# Mutating a nanobody against a Mesorhizobium helix-turn-helix regulator

A helical tryptophan, flanked by leucine and a run of charged residues, distinguishes this site on a helix-turn-helix transcriptional regulator from an unclassified Mesorhizobium. The binder is a 121-residue nanobody.

Target sequence: MSIQALSDGGDETDGVLTDREKEVLLWAAAGKTSSETSQIVGLTERTVKWHTMRAREAFGVATTTQAVVEAVRKRLIHP

Starting nanobody: QVQLQESGGGVVGPGGSLRLACAFSGRDASFFNVAWFRQTPGEERDFVAAIRWYGSRTSYGDFVEGRFTITRDNAKNTVNLQMNFLKPEDTADYYCAAIEFSEDEPARIYWGQGTQVTVSS

Backbone model:
């Protein structure tokens, strides 16, 4: 069983987004579609969209663009 | 913090081969997710190939069609792209990009400066 909570190390310092969510938002900020992002990160497009949905939920926003803005404001990513 | 420098570009005939290298300075390349992109003037950067830092899994853009291979060379601290059976439509600037995740810093994409590949008849 793959346990992301123990394998990510230092999750209490990150608090809001997983590394996968950060990566997905970085590629979105670089102008990549969910389909292209899925190829870059080696995930299905459905999984990429799920990660963007999780990021939107974490920030209480409706769009991926808004999630990117929030992640930048919280210093979780640097586009 | 980390700097990337591409090399290996040049001019080659159709069907030829080139090997690109993305050299890392300042940090160990094996801790980065690394990808190659290509760009023609006026276009967005198109995904070519990627290699993940953990498990070294690879992925390729559809247009690659088995012609390119991405690898790590830990001894040289590079990520390389072997390009075989080159076609005129492969003509582009090729860029490497890298992401490292850190608890202490925002995640970001580091880009190299690019290396030109020209496939001419």
């Amino acid at each position: 069983m793959s346990i992301q909570a123990l394998s990510d190390g230092g999750d209490e310092t990150d608090g809001v987004l997983t590394d996968r969510e950060k990566e997905v938002l970085l590629w979105a900020a670089a102008g990549k579609t969910s389909s292209e992002t899925s190829q870059i990160v080696g995930l299905t497009e459905r999984t990429v969209k799920w990660h963007t949905m999780r990021a939107r939920e974490a920030f209480g926003v409706a769009t991926t663009t808004q999630a990117v803005v929030e992640a930048v404001r919280k210093r979780l990513i640097h586009p | 913090q980390v700097q990337l420098q591409e090399s290996g570009g040049g001019v080659v005939g159709p069907g030829g081969s080139l090997r690109l290298a993305c050299a890392f300075s300042g940090r160990d390349a094996s801790f980065f997710n690394v990808a190659w992109f290509r760009q023609t003037p006026g276009e967005e950067r198109d995904f070519v190939a990627a290699i993940r830092w953990y498990g070294s899994r690879t992925s390729y853009g559809d247009f690659v069609e088995g012609r390119f291979t991405i690898t790590r060379d830990n001894a040289k601290n590079t990520v390389n792209l072997q390009m075989n059976f080159l076609k005129p439509e492969d003509t582009a600037d090729y860029y490497c990009a890298a992401i490292e995740f850190s608890e202490d810093e925002p995640a970001r994409i580091y880009w190299g400066q690019g290396t030109q590949v020209t496939v001419s008849s």

All structures and binding changes here are computed predictions, not measurements. Numbering is sequential along each chain, and every mutation is in the nanobody.

At the start, target Trp27 meets Ile99 and Ile109 of the nanobody's third binding loop, CDR3, along with framework Phe37 and Trp111. Target Glu23 forms a hydrogen bond with nanobody Asn33 and a salt bridge with nanobody Arg52. Each variant is made from and compared with the current lead, initially this design.

1. Would Ala107Glu make the nanobody hold the target more firmly? No, the predicted hold is far weaker. In CDR3, Ala107 rests against target Lys22 and forms backbone hydrogen bonds with target Leu76 and His78. The glutamate variant cannot be placed reliably, so its contacts are unknown, but a long, charged side chain may not fit where the backbones run so close.

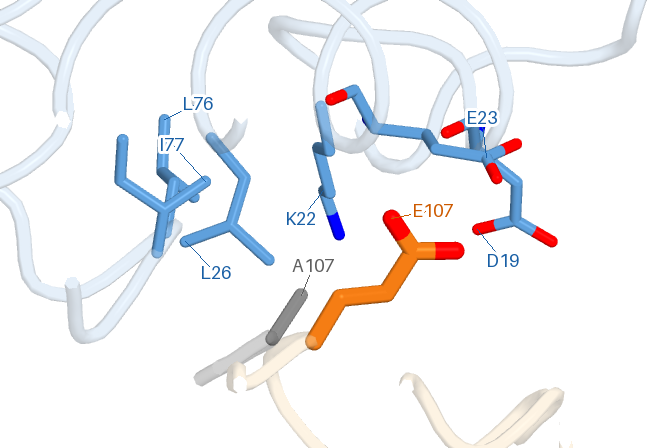
Ala107Glu is shown with the old side chain in gray, the new in orange, and target residues including Lys22 and Leu76 in blue. Each close-up shows one of several predicted models, with close polar atoms joined by dashes; the discussion ignores those that don't recur across predictions.

2. Is Ala107Gly likely to gain or lose affinity? It is predicted to lose a great deal, and again no dependable complex emerges. Glycine removes the methyl group beside target Lys22 and makes the backbone more flexible. Since both a larger and a smaller residue fare badly, alanine may supply just enough bulk.

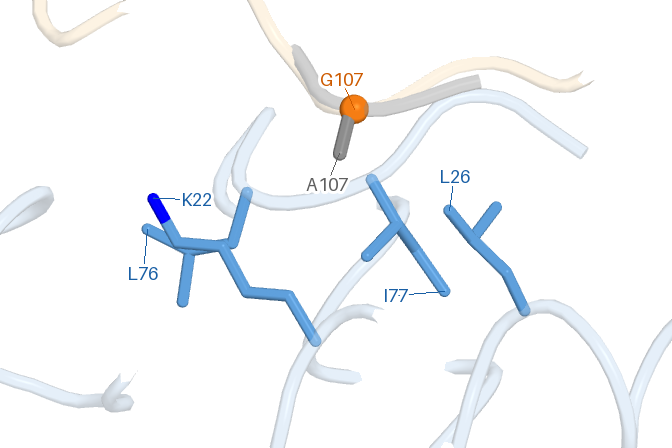
Ala107Gly is shown with target Lys22, Leu26, Leu76 and Ile77.

3. Does Ile109Leu make a better, worse or equivalent binder? A better one, by prediction, and it becomes the current lead. Isoleucine touches target Leu26 and Trp27. Leucine keeps Trp27, gives up Leu26 and adds a backbone hydrogen bond with target His78. Moving the side chain's branch away from the backbone plausibly lets CDR3 settle against the target loop.

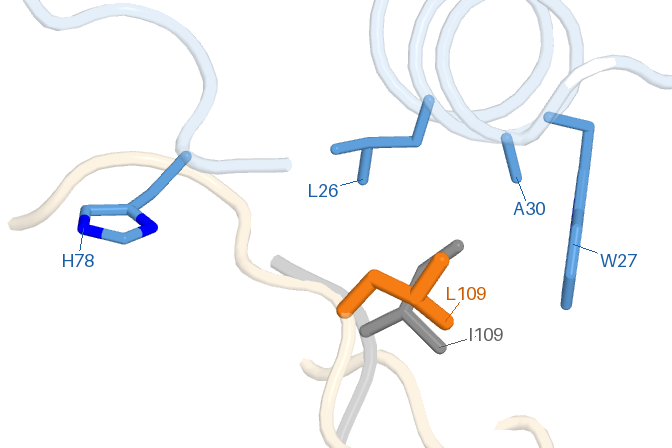
Ile109Leu is shown with target Leu26, Trp27, Ala30 and His78.

4. Might Glu103Ser be expected to bind more poorly? No, it is predicted to bind better and is carried forward. Neither residue at this CDR3 position makes a lasting target contact, and nanobody Asp62 loses its hydrogen bond to target Gln39. The contacts do not explain the gain.

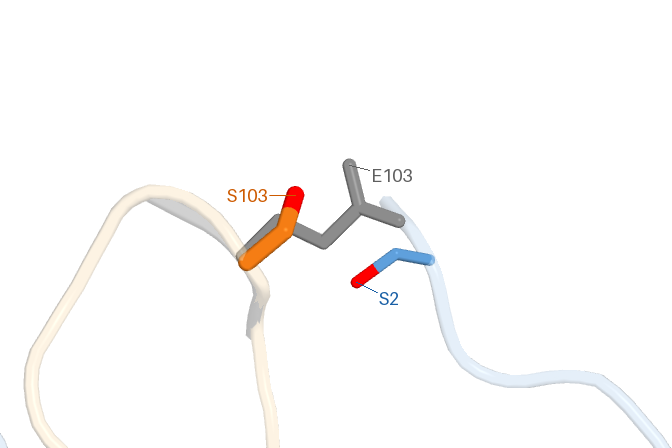
Glu103Ser is shown with target Ser2, the old binder overlaid on the new pose.

5. With Phe101Leu, would the nanobody hold on more firmly? No, the modelled hold is about the same, and the current lead stays. Both side chains lie against target Asp19 and Glu23, suggesting that this CDR3 position does not need an aromatic ring.

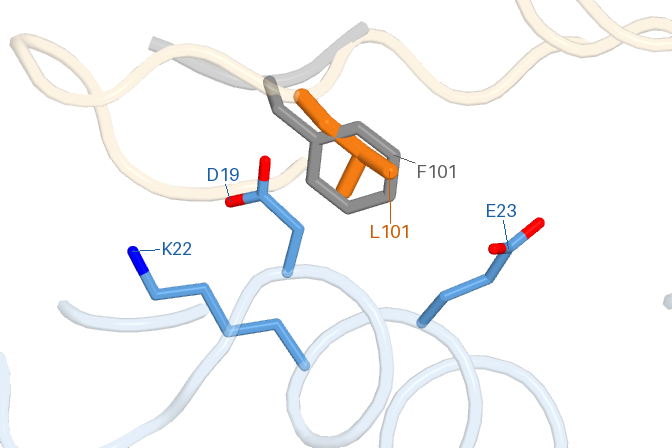
Phe101Leu is shown with target Asp19, Lys22 and Glu23.

6. Is affinity likely to rise or fall with Tyr54Phe? Probably neither: predicted affinity holds, and the mutation is not kept. Tyr54, in CDR2, touches target Asp8, whereas phenylalanine, lacking the hydroxyl, has no persistent partner. That contact appears to contribute little.

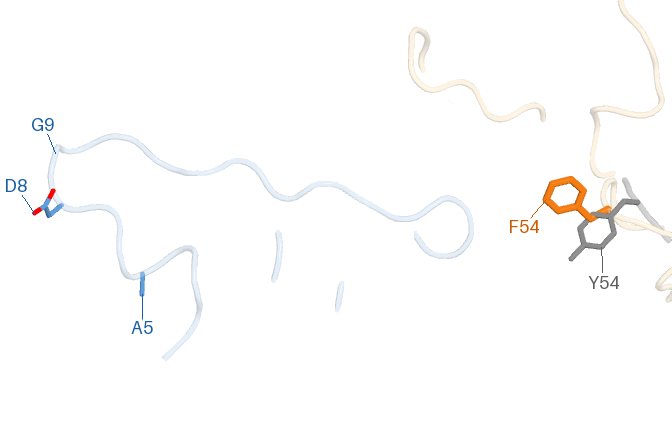
Tyr54Phe is shown with target Ala5, Asp8 and Gly9.

7. Is Pro106Asp better, worse or equivalent? It is a far worse binder in the prediction. This CDR3 proline sits against target Arg75 and Ile77. Aspartate instead meets target Leu76 and His78, hydrogen bonding to the latter. The new bond apparently cannot replace proline's nonpolar surface or the restraint its ring places on the loop.

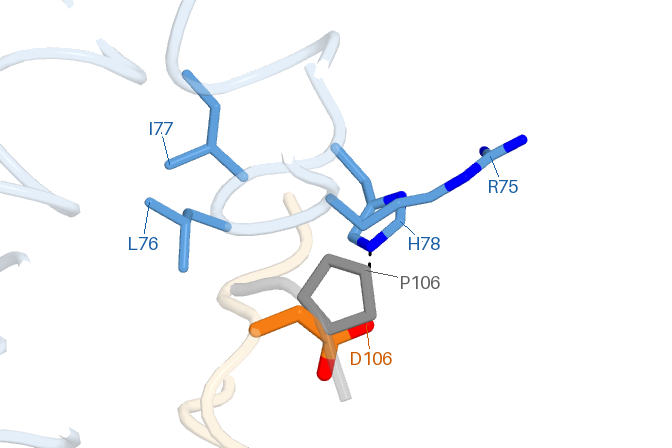
Pro106Asp is shown with target Arg75, Leu76, Ile77 and His78.

8. Might Phe101Tyr bind more poorly? Yes, poorer binding is expected. Tyrosine retains the contacts with target Asp19 and Glu23 and adds a hydrogen bond to Glu23, while nanobody Asp62 regains its bond to target Gln39. These additions leave the decline unexplained, and show that extra hydrogen bonds need not improve a design.

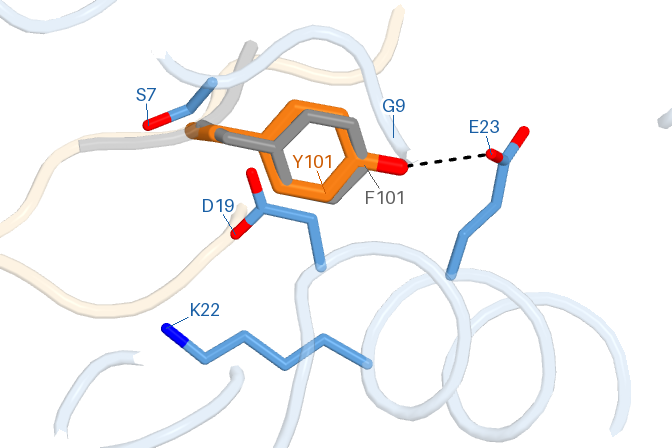
Phe101Tyr is shown with target residues including Asp19, Lys22 and Glu23.

9. Would Trp53Arg, Pro106Leu and Leu109Val together tighten the hold? No, it is predicted to be far looser. In the current lead, Trp53 of CDR2 touches target Ala5, Pro106 meets target Arg75 and Ile77, and Leu109 engages target Trp27 and His78. The variant has no trustworthy placement, and the loss cannot be assigned to any one mutation.

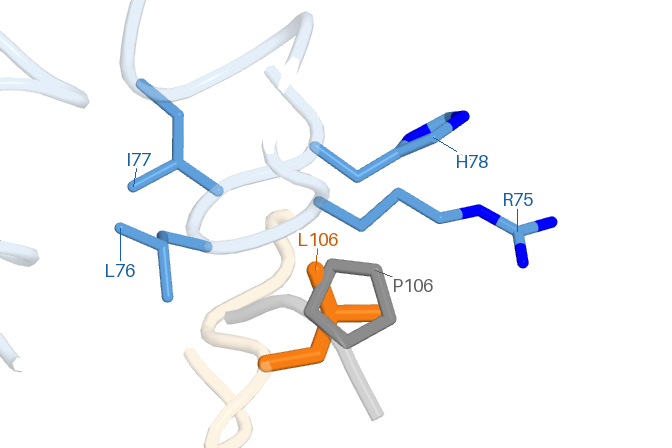
Pro106Leu is shown with target Arg75, Leu76, Ile77 and His78.

10. Is Arg57Glu likely to gain or lose affinity? A gain is predicted, making this the current lead. The CDR2 arginine only grazes target Gly42, and glutamate finds no regular partner. In the starting design, Arg57 lies near target Arg20, so reversing the charge may ease repulsion, although no new salt bridge appears.

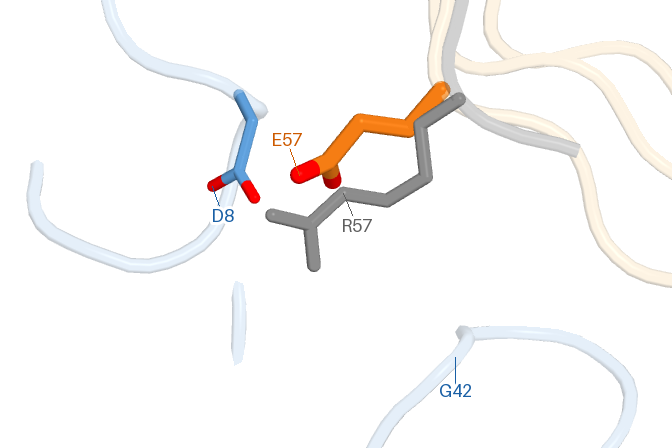
Arg57Glu is shown with target Asp8 and Gly42.

11. Do Asn33Ser, Ser102Ala and Leu109Trp give a better, worse or equivalent binder? A far worse one is predicted, with no reliable bound arrangement. Beforehand, Asn33 in CDR1 bonds to target Glu23, Ser102 in CDR3 brushes target Lys22, and Leu109 lies against target Trp27. Serine might fall short of Glu23, or tryptophan might crowd the interface, but the effects cannot be separated.

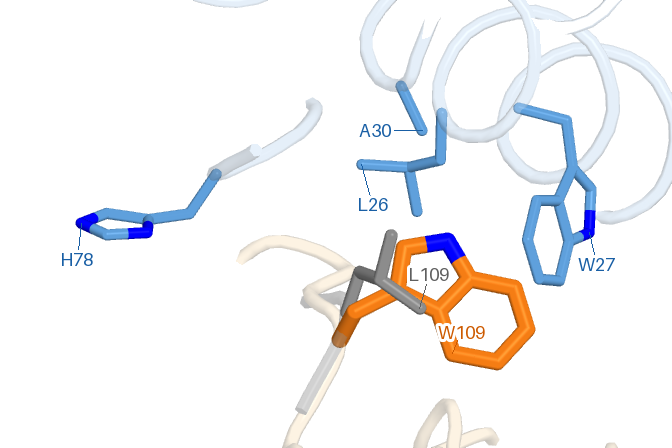
Leu109Trp is shown with target Leu26, Trp27, Ala30 and His78.

12. Might Ala107Gly bind more poorly when made in the current lead? Yes, much poorer binding is expected. Glycine preserves the backbone bonds to target Leu76 and His78 but loses the contact with target Lys22. Neighboring nanobody Pro106 also trades target Arg75 for Leu76 and His78. Alanine's methyl group thus seems to help seat the loop in a way backbone bonds alone cannot.

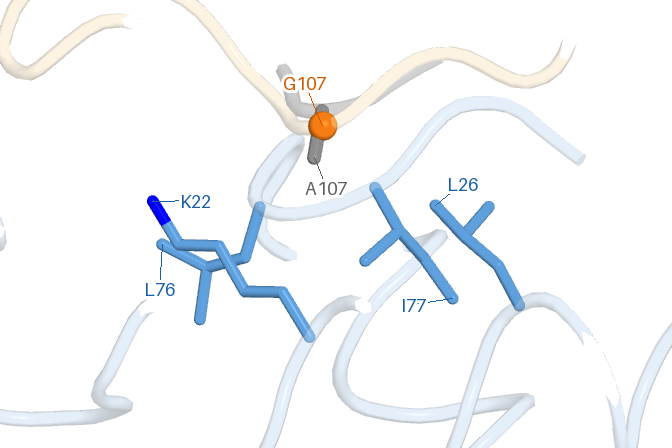
Ala107Gly is shown with target Lys22, Leu26, Leu76 and Ile77.

13. Would combining Tyr54Ser, Phe101Leu and Leu109Val give a firmer hold? No, the computed hold is far weaker, and the nanobody shifts on the target. Position 54 loses its faint contact with target Asp8, and position 101 leaves target Asp19 and Glu23. Position 109 gives up target Trp27 and His78 and merely skims target Ile3. Phe101Leu is neutral alone, which points toward the other mutations or the combination.

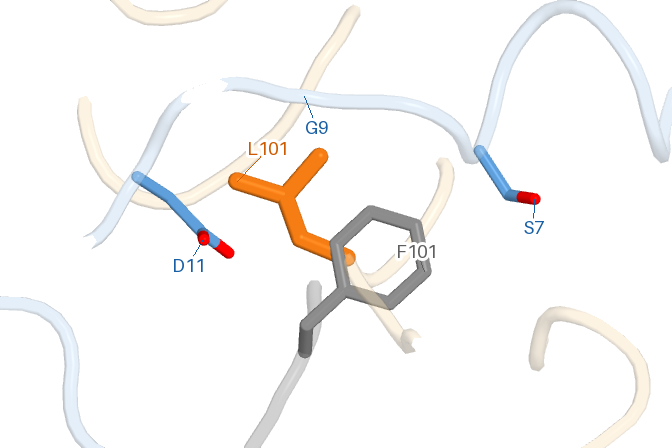
Phe101Leu is shown with target Ser7, Gly9 and Asp11, the old binder overlaid on the new pose.

14. Is Leu109Thr likely to raise or lower affinity? It lowers predicted affinity sharply, leaving no convincing complex. Threonine is smaller and more polar than leucine and branches next to the backbone. It probably covers target Trp27 poorly and may disturb the backbone bond to target His78.

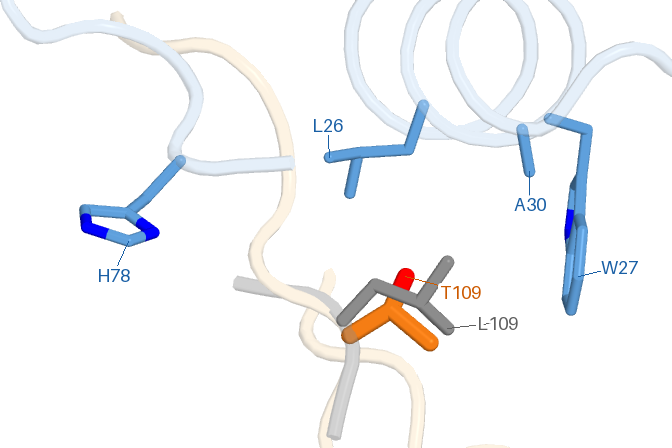
Leu109Thr is overlaid on the earlier design's pose with target Leu26, Trp27, Ala30 and His78.

15. Is Ile99Leu better, worse or equivalent? It is predicted to be a worse binder. Isoleucine touches target Glu23, Leu26 and Trp27, while leucine misses Trp27. Nanobody Leu109 also loses its backbone bond to target His78, and new CDR3 contacts with target Lys22, Leu26 and His78 apparently do not compensate. The swap that helps at position 109 hurts here, suggesting that branching must match the local surface.

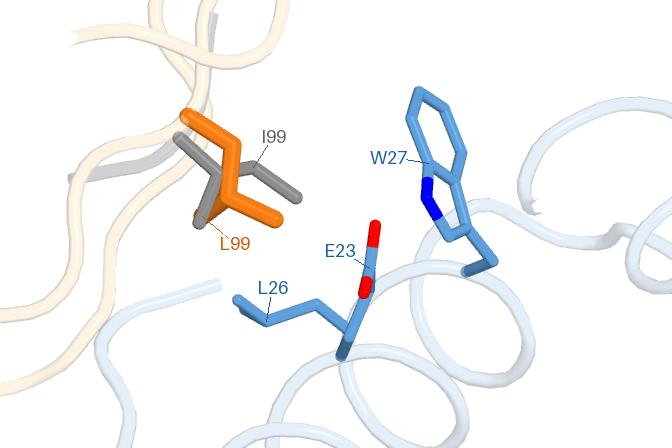
Ile99Leu is shown with target Glu23, Leu26 and Trp27.

16. Might Leu109Phe be expected to bind more poorly? Yes, far poorer binding is predicted. The ring reaches target Leu26, Trp27 and Ala30, but the backbone bond to target His78 disappears. In the framework, Trp111 loses target Trp27 and Phe37 loses target Lys32. The larger side chain seems to win its contacts by displacing others.

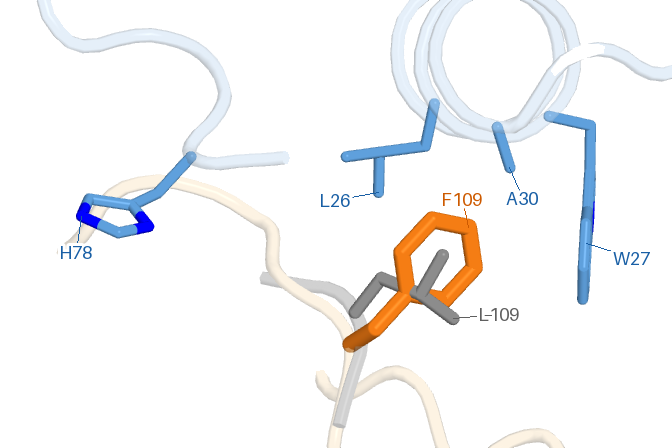
Leu109Phe is shown with target Leu26, Trp27, Ala30 and His78.

17. Would Leu109Asp hold the target more firmly? No, far less firmly according to the prediction, which yields no credible binding position. Aspartate branches where leucine does but is shorter and charged. Burying it beside target Trp27 would likely strip away water without offering a compensating partner.

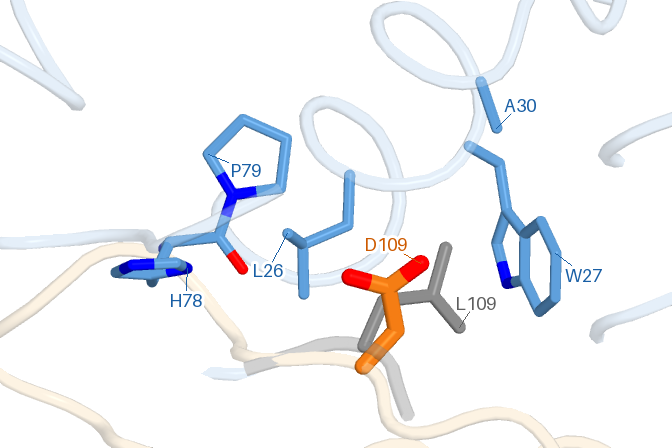
Leu109Asp is overlaid on the earlier design's pose with target residues including Leu26, Trp27 and His78.

18. Are Trp53Lys, Tyr54Ser and Phe101Leu together likely to gain or lose affinity? They are predicted to gain, and all three enter the current lead. The CDR2 positions give up their contacts with target Ala5 and Asp8, while Leu101 keeps target Asp19 but not Glu23. Nanobody Glu44 no longer sits near target Glu36, which may ease repulsion, although that also happens with the neutral Tyr54Phe. No single mutation can take the credit. Since two are shared with variant 13, Leu109Val becomes the likelier cause of that loss.

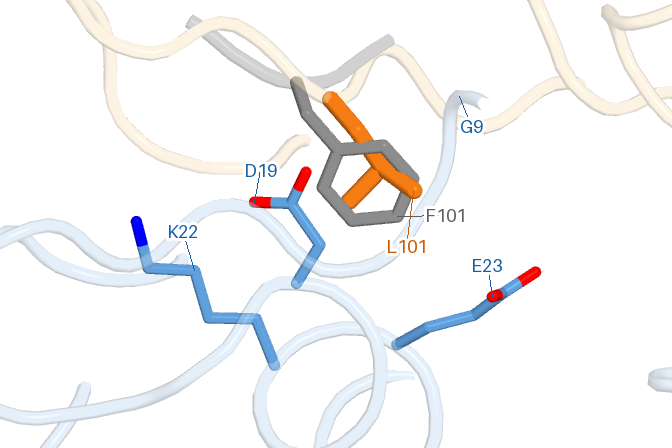
Phe101Leu is shown with target Gly9, Asp19, Lys22 and Glu23.

19. Does Ile99Val make a better, worse or equivalent binder? An equivalent one is predicted, so the current lead keeps isoleucine. Valine loses target Leu26 but retains target Trp27, the reverse of leucine at this position. Branching next to the backbone, common to valine and isoleucine, may preserve the more valuable contact.

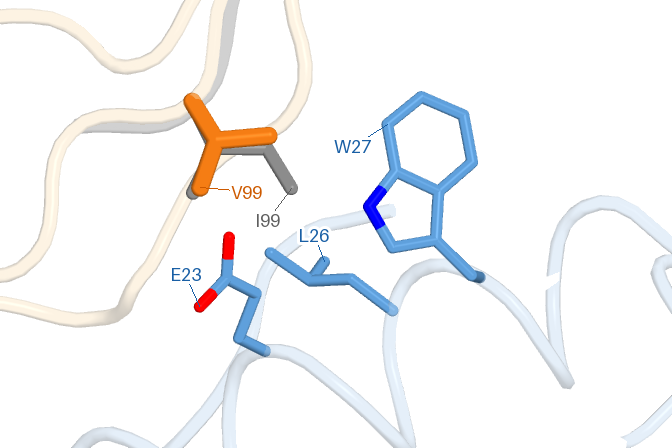
Ile99Val is shown with target Glu23, Leu26 and Trp27.

The best design overall is variant 18, which carries Trp53Lys, Tyr54Ser, Arg57Glu, Phe101Leu, Glu103Ser and Ile109Leu. Its interface is modelled with confidence, and it is predicted to bind far better than the starting nanobody.

Final sequence: QVQLQESGGGVVGPGGSLRLACAFSGRDASFFNVAWFRQTPGEERDFVAAIRKSGSETSYGDFVEGRFTITRDNAKNTVNLQMNFLKPEDTADYYCAAIELSSDEPARLYWGQGTQVTVSS

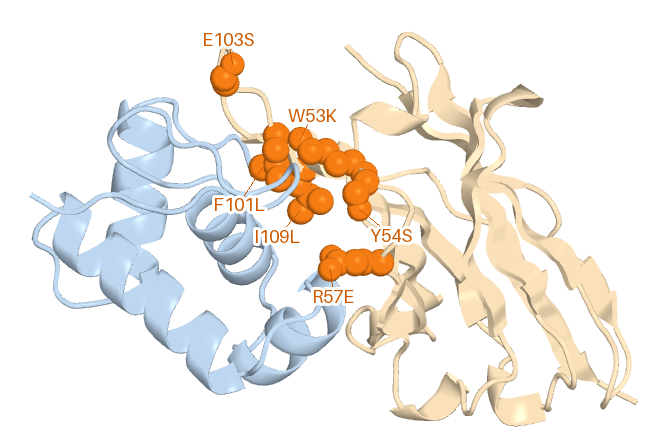
The final complex is shown with the target in pale blue, the nanobody in pale orange, and side chains that differ from the start as orange spheres.

Against this target, the predictions favor a closely fitted nonpolar surface around target Trp27 and backbone pairing with target Leu76 and His78. On the nanobody, that means leucine at 109, isoleucine or valine at 99, alanine at 107 and proline at 106. Position 101 accepts leucine or phenylalanine. Nanobody Asn33 and Arg52 remain polar partners for target Glu23, and framework Phe37, Phe47 and Trp111 supply aromatic packing, although none of these is varied alone.

At the margins, the predictions favor serine at 103, glutamate at 57, and lysine at 53 with serine at 54 alongside Leu101, for reasons the contacts leave uncertain. They argue against polar, charged or aromatic residues at 109, glycine or glutamate at 107, aspartate at 106, leucine at 99 and tyrosine at 101, even where these add contacts.